The target was a PhnB-like domain-containing protein from Acetobacteraceae, and the sequence may represent one domain of it. The binder was a nanobody of 119 residues. All structures here are computed models, and every statement about binding is a prediction drawn from a modelled interface, not a measurement.

Target sequence: MAEAPQGLVTCLWFDGRAEAAARFYVEAFHRLGRPAALGPIVLCGPNLPAGEEGSVLTAGFTLEGQSFLGLNGGPFYTLSPAASLIFYAADQAALDQAWALLGEGGSPTRCGWLVDRFGLSWQVMPAALPGWLTEGSPAQRERVIAALMPMVKLEIAVLEAAFRG

Starting nanobody sequence: QVQLVESGGGLVQAGGSLRLSCTASGRTDEIYYMAWFRQAPGKEREFLATVRWDSGTAYYMDSVKGRFTISRDKGKNTVYLQMDSLKPEDTAVYYCTAGGWAPDSDSYWGQGTQVTVSS

Predicted starting complex, target first:
């Protein structure tokens, strides 16, 4: 028997691409040197509105210990930037790599944000950024925000310089 | 849609000054910032300065701080870049850009204006 899930699971809605998405994220995180694993694949039975019998209904996966479930719920919902995942990079090389891997086939926006090829929104951020924002003075925060607003991919050296003043 | 038109570029001798202008038209009500970038031949686009549209607060990269001043005139929907003490390494195409607060909104870019600084 399968055991009940432990803790919260983030469910992501897809239109038929849940398994492909799960495999993409797991592979991307492995290339980034981060732990990730594909979980159970559940298939549709007969007479489900979400898909044909034998097609994938759900694809489980984990990224850095956090649990996800990709759900092929059909064309009824679209992922939006209102919820996003933040990838924190320790240095510019890791940031550039995450940007390239997560953003391939997707659409970059601004401020370190991108929408990936499956419609999921990501923020690719310097690991130092939360500390700058929580521990910095109001002036330091304003300069960092001003510098990042026109960027697409974030440049850590530029943001660090903005922080220091 | 926002359209941006730069002007004021040209040829100037080292040590001279130029003032670039960039006027926004169209749906300008959501502009949060305007900024200047430049791109020299064979180089990547370089961020120079930005101004917050509401407050006029400006931020400058070290490479231009003290020599360049960004400002805006809300009544004319125009951002300016006053460039003083120009050096030959400032030669580039200068681009104006504008964007809103929401990160998923596109940034808008002008066509660019050439600045050439002779020695």
């Amino acid at each position: 028997m399968a055991e009940a899930p432990q803790g919260l699971v983030t469910c992501l809605w897809f239109d038929g691409r849940a398994e492909a998405a799960a495999r993409f994220y797991v592979e991307a995180f492995h290339r980034l040197g981060r732990p990730a694993a594909l979980g159970p694949i559940v298939l549709c039975g007969p007479n489900l509105p979400a898909g044909e019998e034998g097609s994938v209904l759900t694809a489980g996966f984990t990224l850095e210990g956090q649990s996800f479930l990709g759900l092929n719920g059909g064309p009824f919902y679209t992922l939006s930037p209102a919820a996003s995942l933040i990838f924190y990079a320790a240095d510019q090389a890791a940031l550039d790599q995450a940007w390239a891997l997560l953003g391939e086939g997707g659409s970059p926006t601004r401020c370190g944000w991108l929408v990936d090829r499956f419609g999921l929104s990501w923020q690719v951020m310097p690991a130092a950024l939360p500390g700058w924002l929580t521990e910095g003075s109001p002036a330091q925060r304003e300069r960092v925000i001003a510098a990042l607003m026109p960027m697409v991919k974030l440049e850590i050296a530029v943001l660090e310089a903005a922080f220091r003043g | 849609q926002v359209q941006l038109v730069e002007s004021g570029g040209g040829l100037v001798q080292a040590g001279g000054s130029l003032r670039l202008s960039c006027t926004a038209s169209g749906r300008t009500d959501e502009i949060y910032y305007m900024a200047w970038f430049r791109q020299a031949p064979g180089k990547e686009r370089e961020f120079l300065a930005t101004v917050r549209w509401d407050s006029g607060t400006a931020y400058y990269m070290d490479s231009v701080k003290g020599r360049f001043t960004i400002s805006r005139d809300k009544g004319k929907n125009t951002v300016y870049l006053q460039m003083d003490s120009l050096k030959p390494e400032d030669t580039a195409v200068y681009y104006c850009t504008a964007g809103g607060w929401a990160p998923d909104s596109d940034s808008y870019w002008g066509q660019g204006t050439q600045v050439t600084v002779s020695s």

The site combined a helical surface (E142, R143, I145, A146, A147, M149, V158, A161, A162) with strand residues T109, R110 and W113 and nearby loop residues, including P81, C111, P150 and M151. It was largely nonpolar, with charge concentrated at R110, E142 and R143. In the starting model, the nanobody's CDR1 residues Y32 and Y33 lay over M149, and Y33 also met R110 and P150. CDR2 faced the alanine-rich helices through T50 and Y59. CDR3 ran along R110, where the backbones of G100, A102 and P103 formed hydrogen bonds and the tip residue W101 covered M149. Framework residues F37, F47 and M61 filled in around P150, A147 and V158.

Each design below was built on the template, meaning the best design up to that point.

**Design 1: Y33F/R52L/S107T**

In CDR1, Y33 touched the target's R110, M149 and P150. R52 in CDR2 had no steady target contact, and S107 in CDR3 packed against R110. With all three changes, the design was predicted to bind far better than the start, and it became the template. F33 kept all three neighbours without the tyrosine hydroxyl, L52 now covered I145 and A146, and T107 only grazed R110. Nearby, Y32 reached I145, T50 reached P150 and S55 formed a hydrogen bond to E142, while Y59 lost R143 and P103 lost T109 and C111. A likely contributor was the exchange of a charged side chain for a nonpolar one beside I145 and A146, though the three changes were not separated.

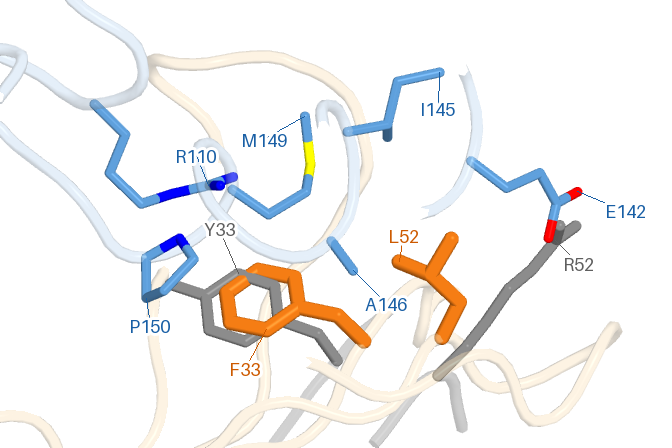
Y33F and R52L near target residues R110, E142, I145, A146, M149 and P150, with the old side chains gray, the new ones orange and the target blue. Dashes in these pictures mark polar contacts in a single prediction; only those that persist from model to model count as bonds in the text.

**Design 2: Y32M/Y59H/T107I**

In the template, Y32 of CDR1 touched I145 and M149. Y59 of CDR2 lay against A146, A147, V158 and A162, and its side chain formed a hydrogen bond to the backbone of V158. T107 made only slight contact with R110. This design was predicted to bind worse, so the template stood. M32 kept M149 but lost I145, and H59 lost both its packing and its hydrogen bond at V158. I107 did pack against R110, but F33 no longer did, and F37 lost P150. The more polar histidine probably suited this nonpolar patch less well than tyrosine, although M32 may have shared in the loss.

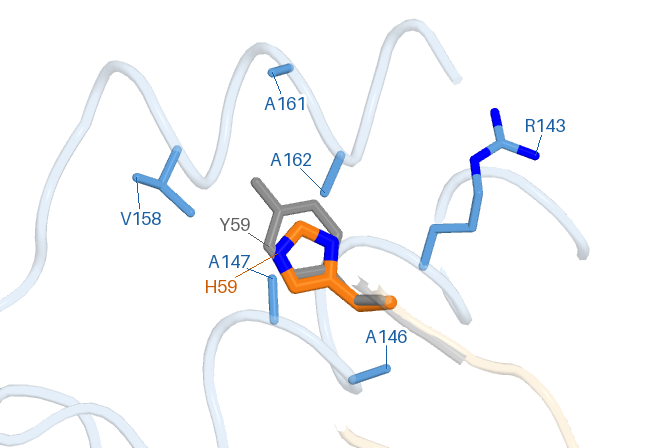
Y59H near target residues R143, A146, A147, V158, A161 and A162.

**Design 3: G99R/T107V**

Both changes were in CDR3, where G99 and T107 each made only light contact with R110. The pair was predicted to bind far worse and was not carried forward. R99 packed against R110 and its side chain formed a hydrogen bond to the backbone of M149, but it also set a second positive charge close to R110. F33 lost R110 and P150, and F37 lost P150. Repulsion between like charges is the likeliest reason, with the new contacts too little to offset it.

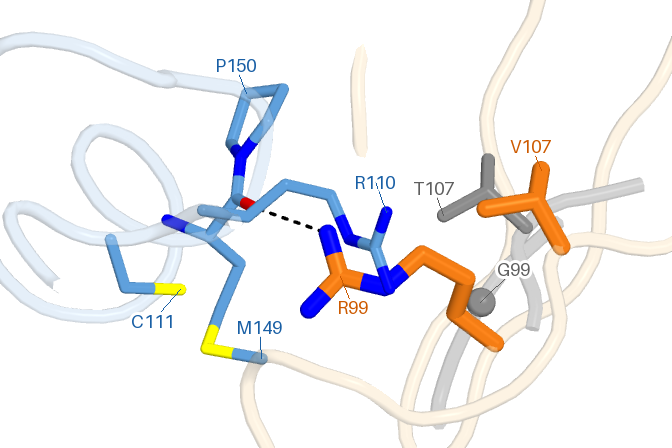
G99R and T107V near target residues R110, C111, M149 and P150.

**Design 4: S55T/T57Q/G99K**

In CDR2, S55 formed a hydrogen bond to the target's E142, and T57 both hydrogen-bonded to E142 and packed against E142 and R143. G99 in CDR3 lay lightly against R110. The prediction was for far worse binding, and the template was kept. The model did not place this variant reliably, so its new contacts cannot be described. K99 would have brought positive charge toward R110, a plausible problem, but the two CDR2 changes could also have contributed.

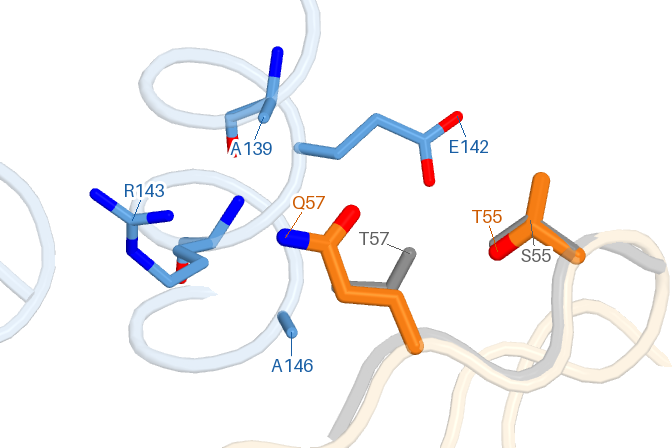
S55T and T57Q, laid onto the earlier design's pose, near target residues A139, E142, R143 and A146.

**Design 5: F33L/D104E**

F33 of CDR1 touched R110, M149 and P150, while D104 of CDR3 packed against T109. Changing both gave a design predicted to bind far worse, and the template did not change. L33 kept only M149, F37 lost P150, and E104 moved from T109 to P81. Leucine is nonpolar but smaller than phenylalanine and has no aromatic ring, which probably left the surface around R110 and P150 poorly covered.

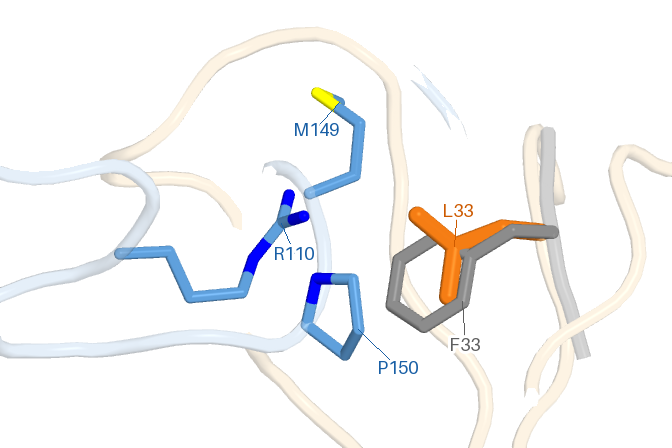
F33L near target residues R110, M149 and P150.

**Design 6: T50S/D104E/T107V**

T50 of CDR2 packed against A146 and P150. In CDR3, D104 met T109 and T107 grazed R110. Predicted binding was about the same as the template's, and the template was retained. The side chain of S50 formed a hydrogen bond to the backbone of A146 and stayed against P150. E104 touched both P81 and T109, and V107 packed against R110, though F33 lost that residue. These small changes in size and polarity appear to have balanced out. Since D104E was tolerated here, F33L looks the likelier source of the loss in design 5.

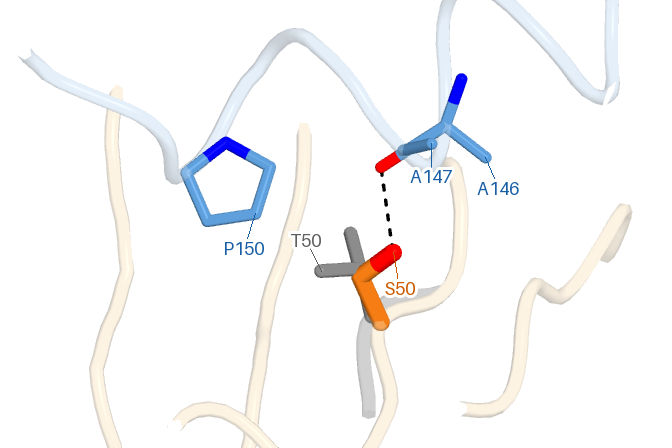
T50S near target residues A146, A147 and P150.

**Design 7: G100Y/W101L/A102W**

All three positions sat at the tip of CDR3. G100 and A102 each formed a hydrogen bond to R110 through their backbones, and the side chain of W101 covered M149. The design was predicted to bind worse and was set aside. Both backbone hydrogen bonds survived, but L101 made only faint contact with R110 and M149, and Y32 lost I145. The large side chains of Y100 and W102 added no recorded packing. Loss of the broad aromatic surface over M149 is a reasonable explanation, though the three changes came together.

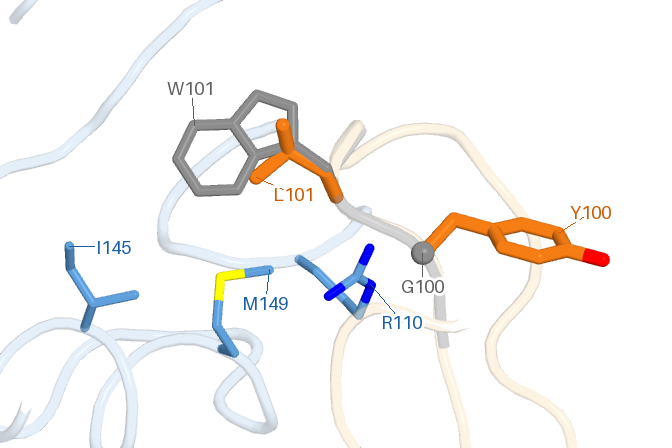
G100Y and W101L near target residues R110, I145 and M149.

**Design 8: F33Q/A58V/A102E**

F33 again spanned R110, M149 and P150. A58 of CDR2 lay lightly against A146, and A102 of CDR3 offered its backbone hydrogen bond to R110. This combination was predicted to bind far worse, leaving the template in place. Q33 held only M149, V58 shifted to slight contact with R143, and E102 kept the backbone bond. W101 lost M149 and P103 lost its packing on R110. A polar glutamine was probably a poor substitute for an aromatic ring at position 33, and the acidic E102 near R110 did not make up for it.

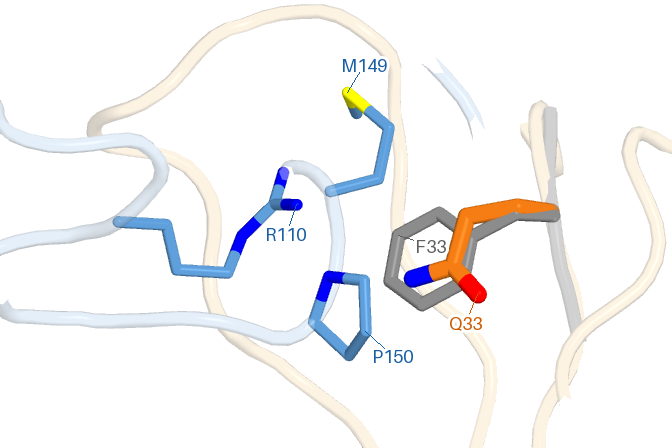
F33Q near target residues R110, M149 and P150.

**Design 9: L52V/Y59G**

Both changes were in CDR2. L52 covered I145 and A146, while Y59 spanned A146, A147, V158 and A162 and hydrogen-bonded to the backbone of V158. Predicted binding was worse, and the template stayed as it was. The shorter V52 kept only A146, and G59, with no side chain, had no steady contact. A35 gained P150, F47 gained V158 and T50 gained a side-chain hydrogen bond to the backbone of A146. These gains apparently did not repay the lost nonpolar surface.

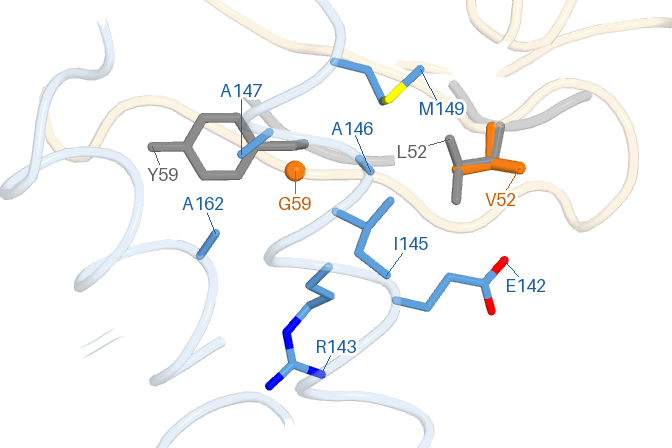
L52V and Y59G near target residues E142, R143, I145, A146, A147, M149 and A162.

**Design 10: L52F/T57G/S105N**

L52 lay on I145 and A146, T57 bonded to E142 and packed against E142 and R143, and S105 of CDR3 formed a hydrogen bond to R110. The changed design was predicted to bind far worse and was not adopted. F52 kept A146 but not I145, G57 made no steady contact, and N105 only skimmed R110. S55 also lost its hydrogen bond to E142. The loss of polar contacts at E142 and R110 probably mattered, but the shares of the three changes cannot be told apart.

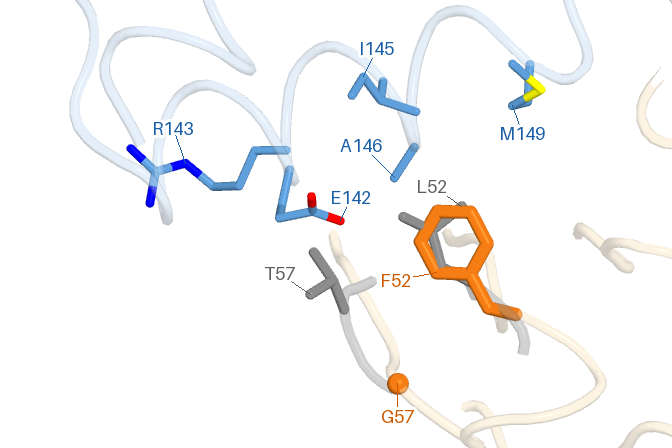
L52F and T57G near target residues E142, R143, I145, A146 and M149.

**Design 11: T50P/Y59P**

In CDR2, T50 packed against A146 and P150, while Y59 covered A146, A147, V158 and A162 and bonded to the backbone of V158. With proline at both positions, the design was predicted to bind better, and it became the new template. P50 kept both neighbours. P59 met R143, A146 and A162 but gave up A147, V158 and the hydrogen bond. A35 gained P150, and F47 gained A147 and M151, while Y32 and L52 lost I145. Compact, nonpolar prolines may suit the alanine-rich surface, but the mixed contacts do not fully explain the gain or show which proline mattered more.

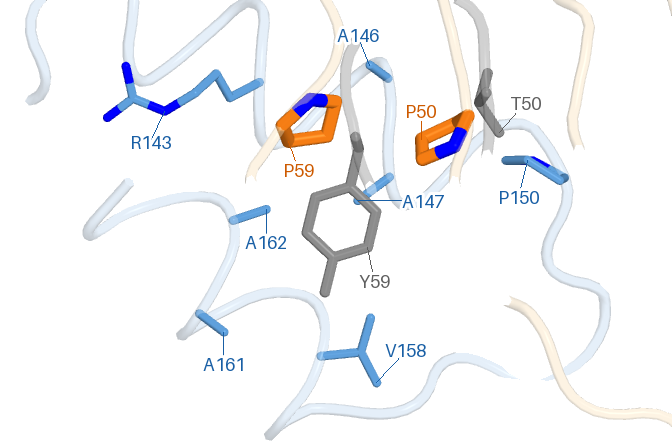
T50P and Y59P near target residues R143, A146, A147, P150, V158, A161 and A162.

**Design 12: T57K/G99R**

T57 still bonded to E142 and packed against E142 and R143, and G99 still grazed R110. The double change was predicted to bind far worse, so the template was unchanged. No trustworthy placement came out of the model, which leaves the new contacts unknown. Added positive charge near R143 and R110 is a plausible cause, even with the acidic E142 close to position 57.

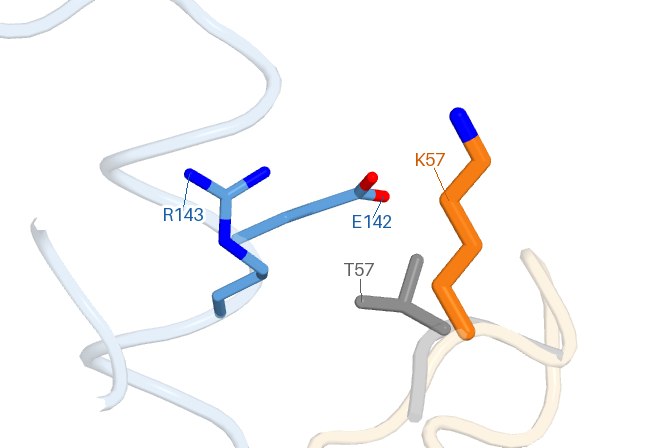
T57K near target residues E142 and R143.

**Design 13: T57I/P59Y**

T57 held its hydrogen bond and packing at E142 and R143, and P59 touched R143, A146 and A162. This design was predicted to bind worse, and the template remained. I57 still packed against E142 and R143 but lost the hydrogen bond. Y59 lay on A161 and A162, without R143 or A146. Y32 and L52 regained I145, while A35 lost P150 and F47 lost M151. Isoleucine has no polar group to offer E142, a likely part of the loss, alongside the return to tyrosine at position 59.

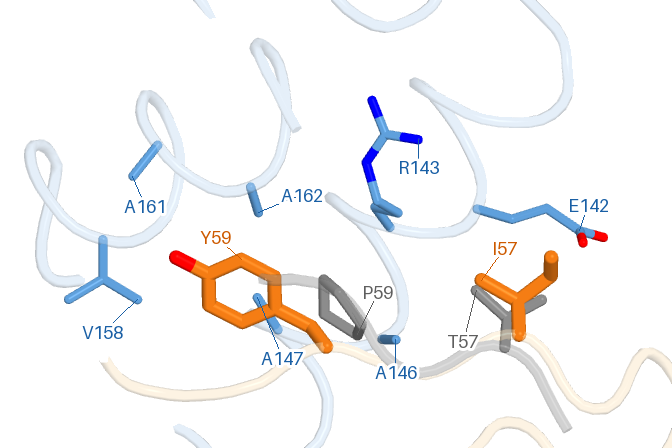
T57I and P59Y near target residues E142, R143, A146, A147, V158, A161 and A162.

**Design 14: Y32L/G99T/S105T**

Y32 of CDR1 packed against M149. In CDR3, G99 lay lightly by R110 and S105 hydrogen-bonded to it. The three changes together were predicted to bind far worse, and the template was kept. The variant's position was again too uncertain to read contacts from. Losing the aromatic ring over M149 may have hurt, but the model cannot assign the loss to any one change.

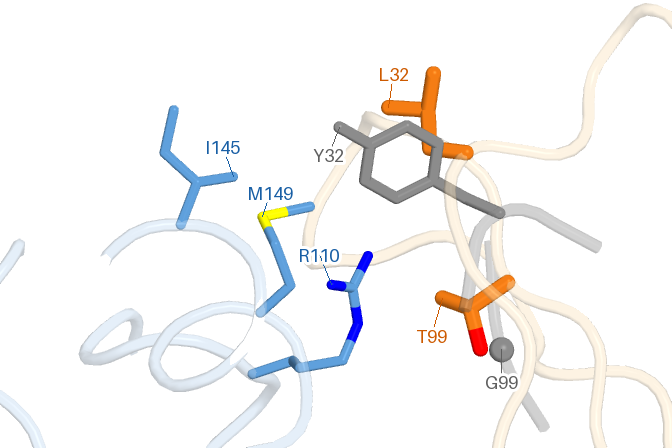
Y32L and G99T near target residues R110, I145 and M149.

**Design 15: L52F/P59Q**

L52 now touched E142 and A146, and P59 touched R143, A146 and A162. The altered design was predicted to bind far worse and did not replace the template. F52 kept only A146, and Q59 barely met R143. F47 lost M151, and S55 lost its hydrogen bond to E142. Polar glutamine probably suited the alanine surface less well than proline, while the larger F52 may have disturbed its surroundings, as S55 had also lost E142 when F52 appeared in design 10.

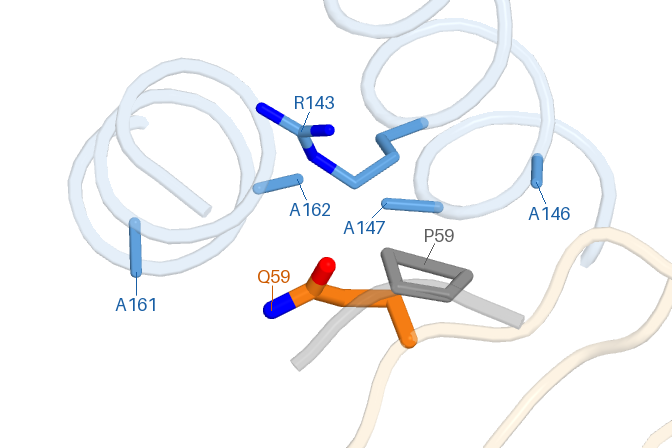
P59Q near target residues R143, A146, A147, A161 and A162.

**What this target wants from a binder**

The best design overall was design 11, which carried Y33F, T50P, R52L, Y59P and S107T relative to the start and was predicted to bind far better than it.

Final nanobody sequence: QVQLVESGGGLVQAGGSLRLSCTASGRTDEIYFMAWFRQAPGKEREFLAPVLWDSGTAPYMDSVKGRFTISRDKGKNTVYLQMDSLKPEDTAVYYCTAGGWAPDSDTYWGQGTQVTVSS

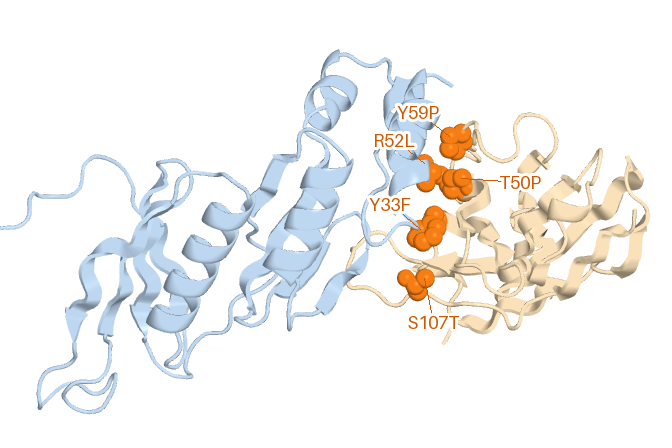
The whole final complex, with the target pale blue, the binder pale orange and the side chains that differ from the start shown as orange spheres.

The predictions favor an aromatic, nonpolar centre. Phenylalanine at position 33 covered R110, M149 and P150, and designs with leucine or glutamine there fared far worse. Tyrosine at 32 and tryptophan at 101 appear to support it over M149, though their replacements were only tested alongside other changes.

In CDR2, the predictions favor side chains matched to a shallow, alanine-rich surface. Leucine was the best residue seen at 52, as designs with valine or phenylalanine ranked lower. Proline at 50 and 59 arrived together, so their separate values are unknown, but restoring tyrosine or placing glutamine at 59 accompanied losses. At the edge of this patch, S55 and T57 supplied small polar groups to E142. Glutamine, glycine, lysine and isoleucine at 57 all appeared in weaker designs, always with other changes.

In CDR3, R110 is best met by backbone hydrogen bonds from G100, A102 and P103 and by the hydroxyl-bearing S105. Glycine at 99 seems worth keeping, since arginine, lysine and threonine there all came with far worse predictions, and extra positive charge beside R110 is a particular risk. Positions 104 and 107 looked more forgiving, with D104E and T107V both present in a design that matched its template. Overall, the predictions favor keeping the aromatic centre, the compact nonpolar CDR2 and the small polar contacts at E142, and avoiding polar replacements at position 33 and bulk or positive charge at position 99.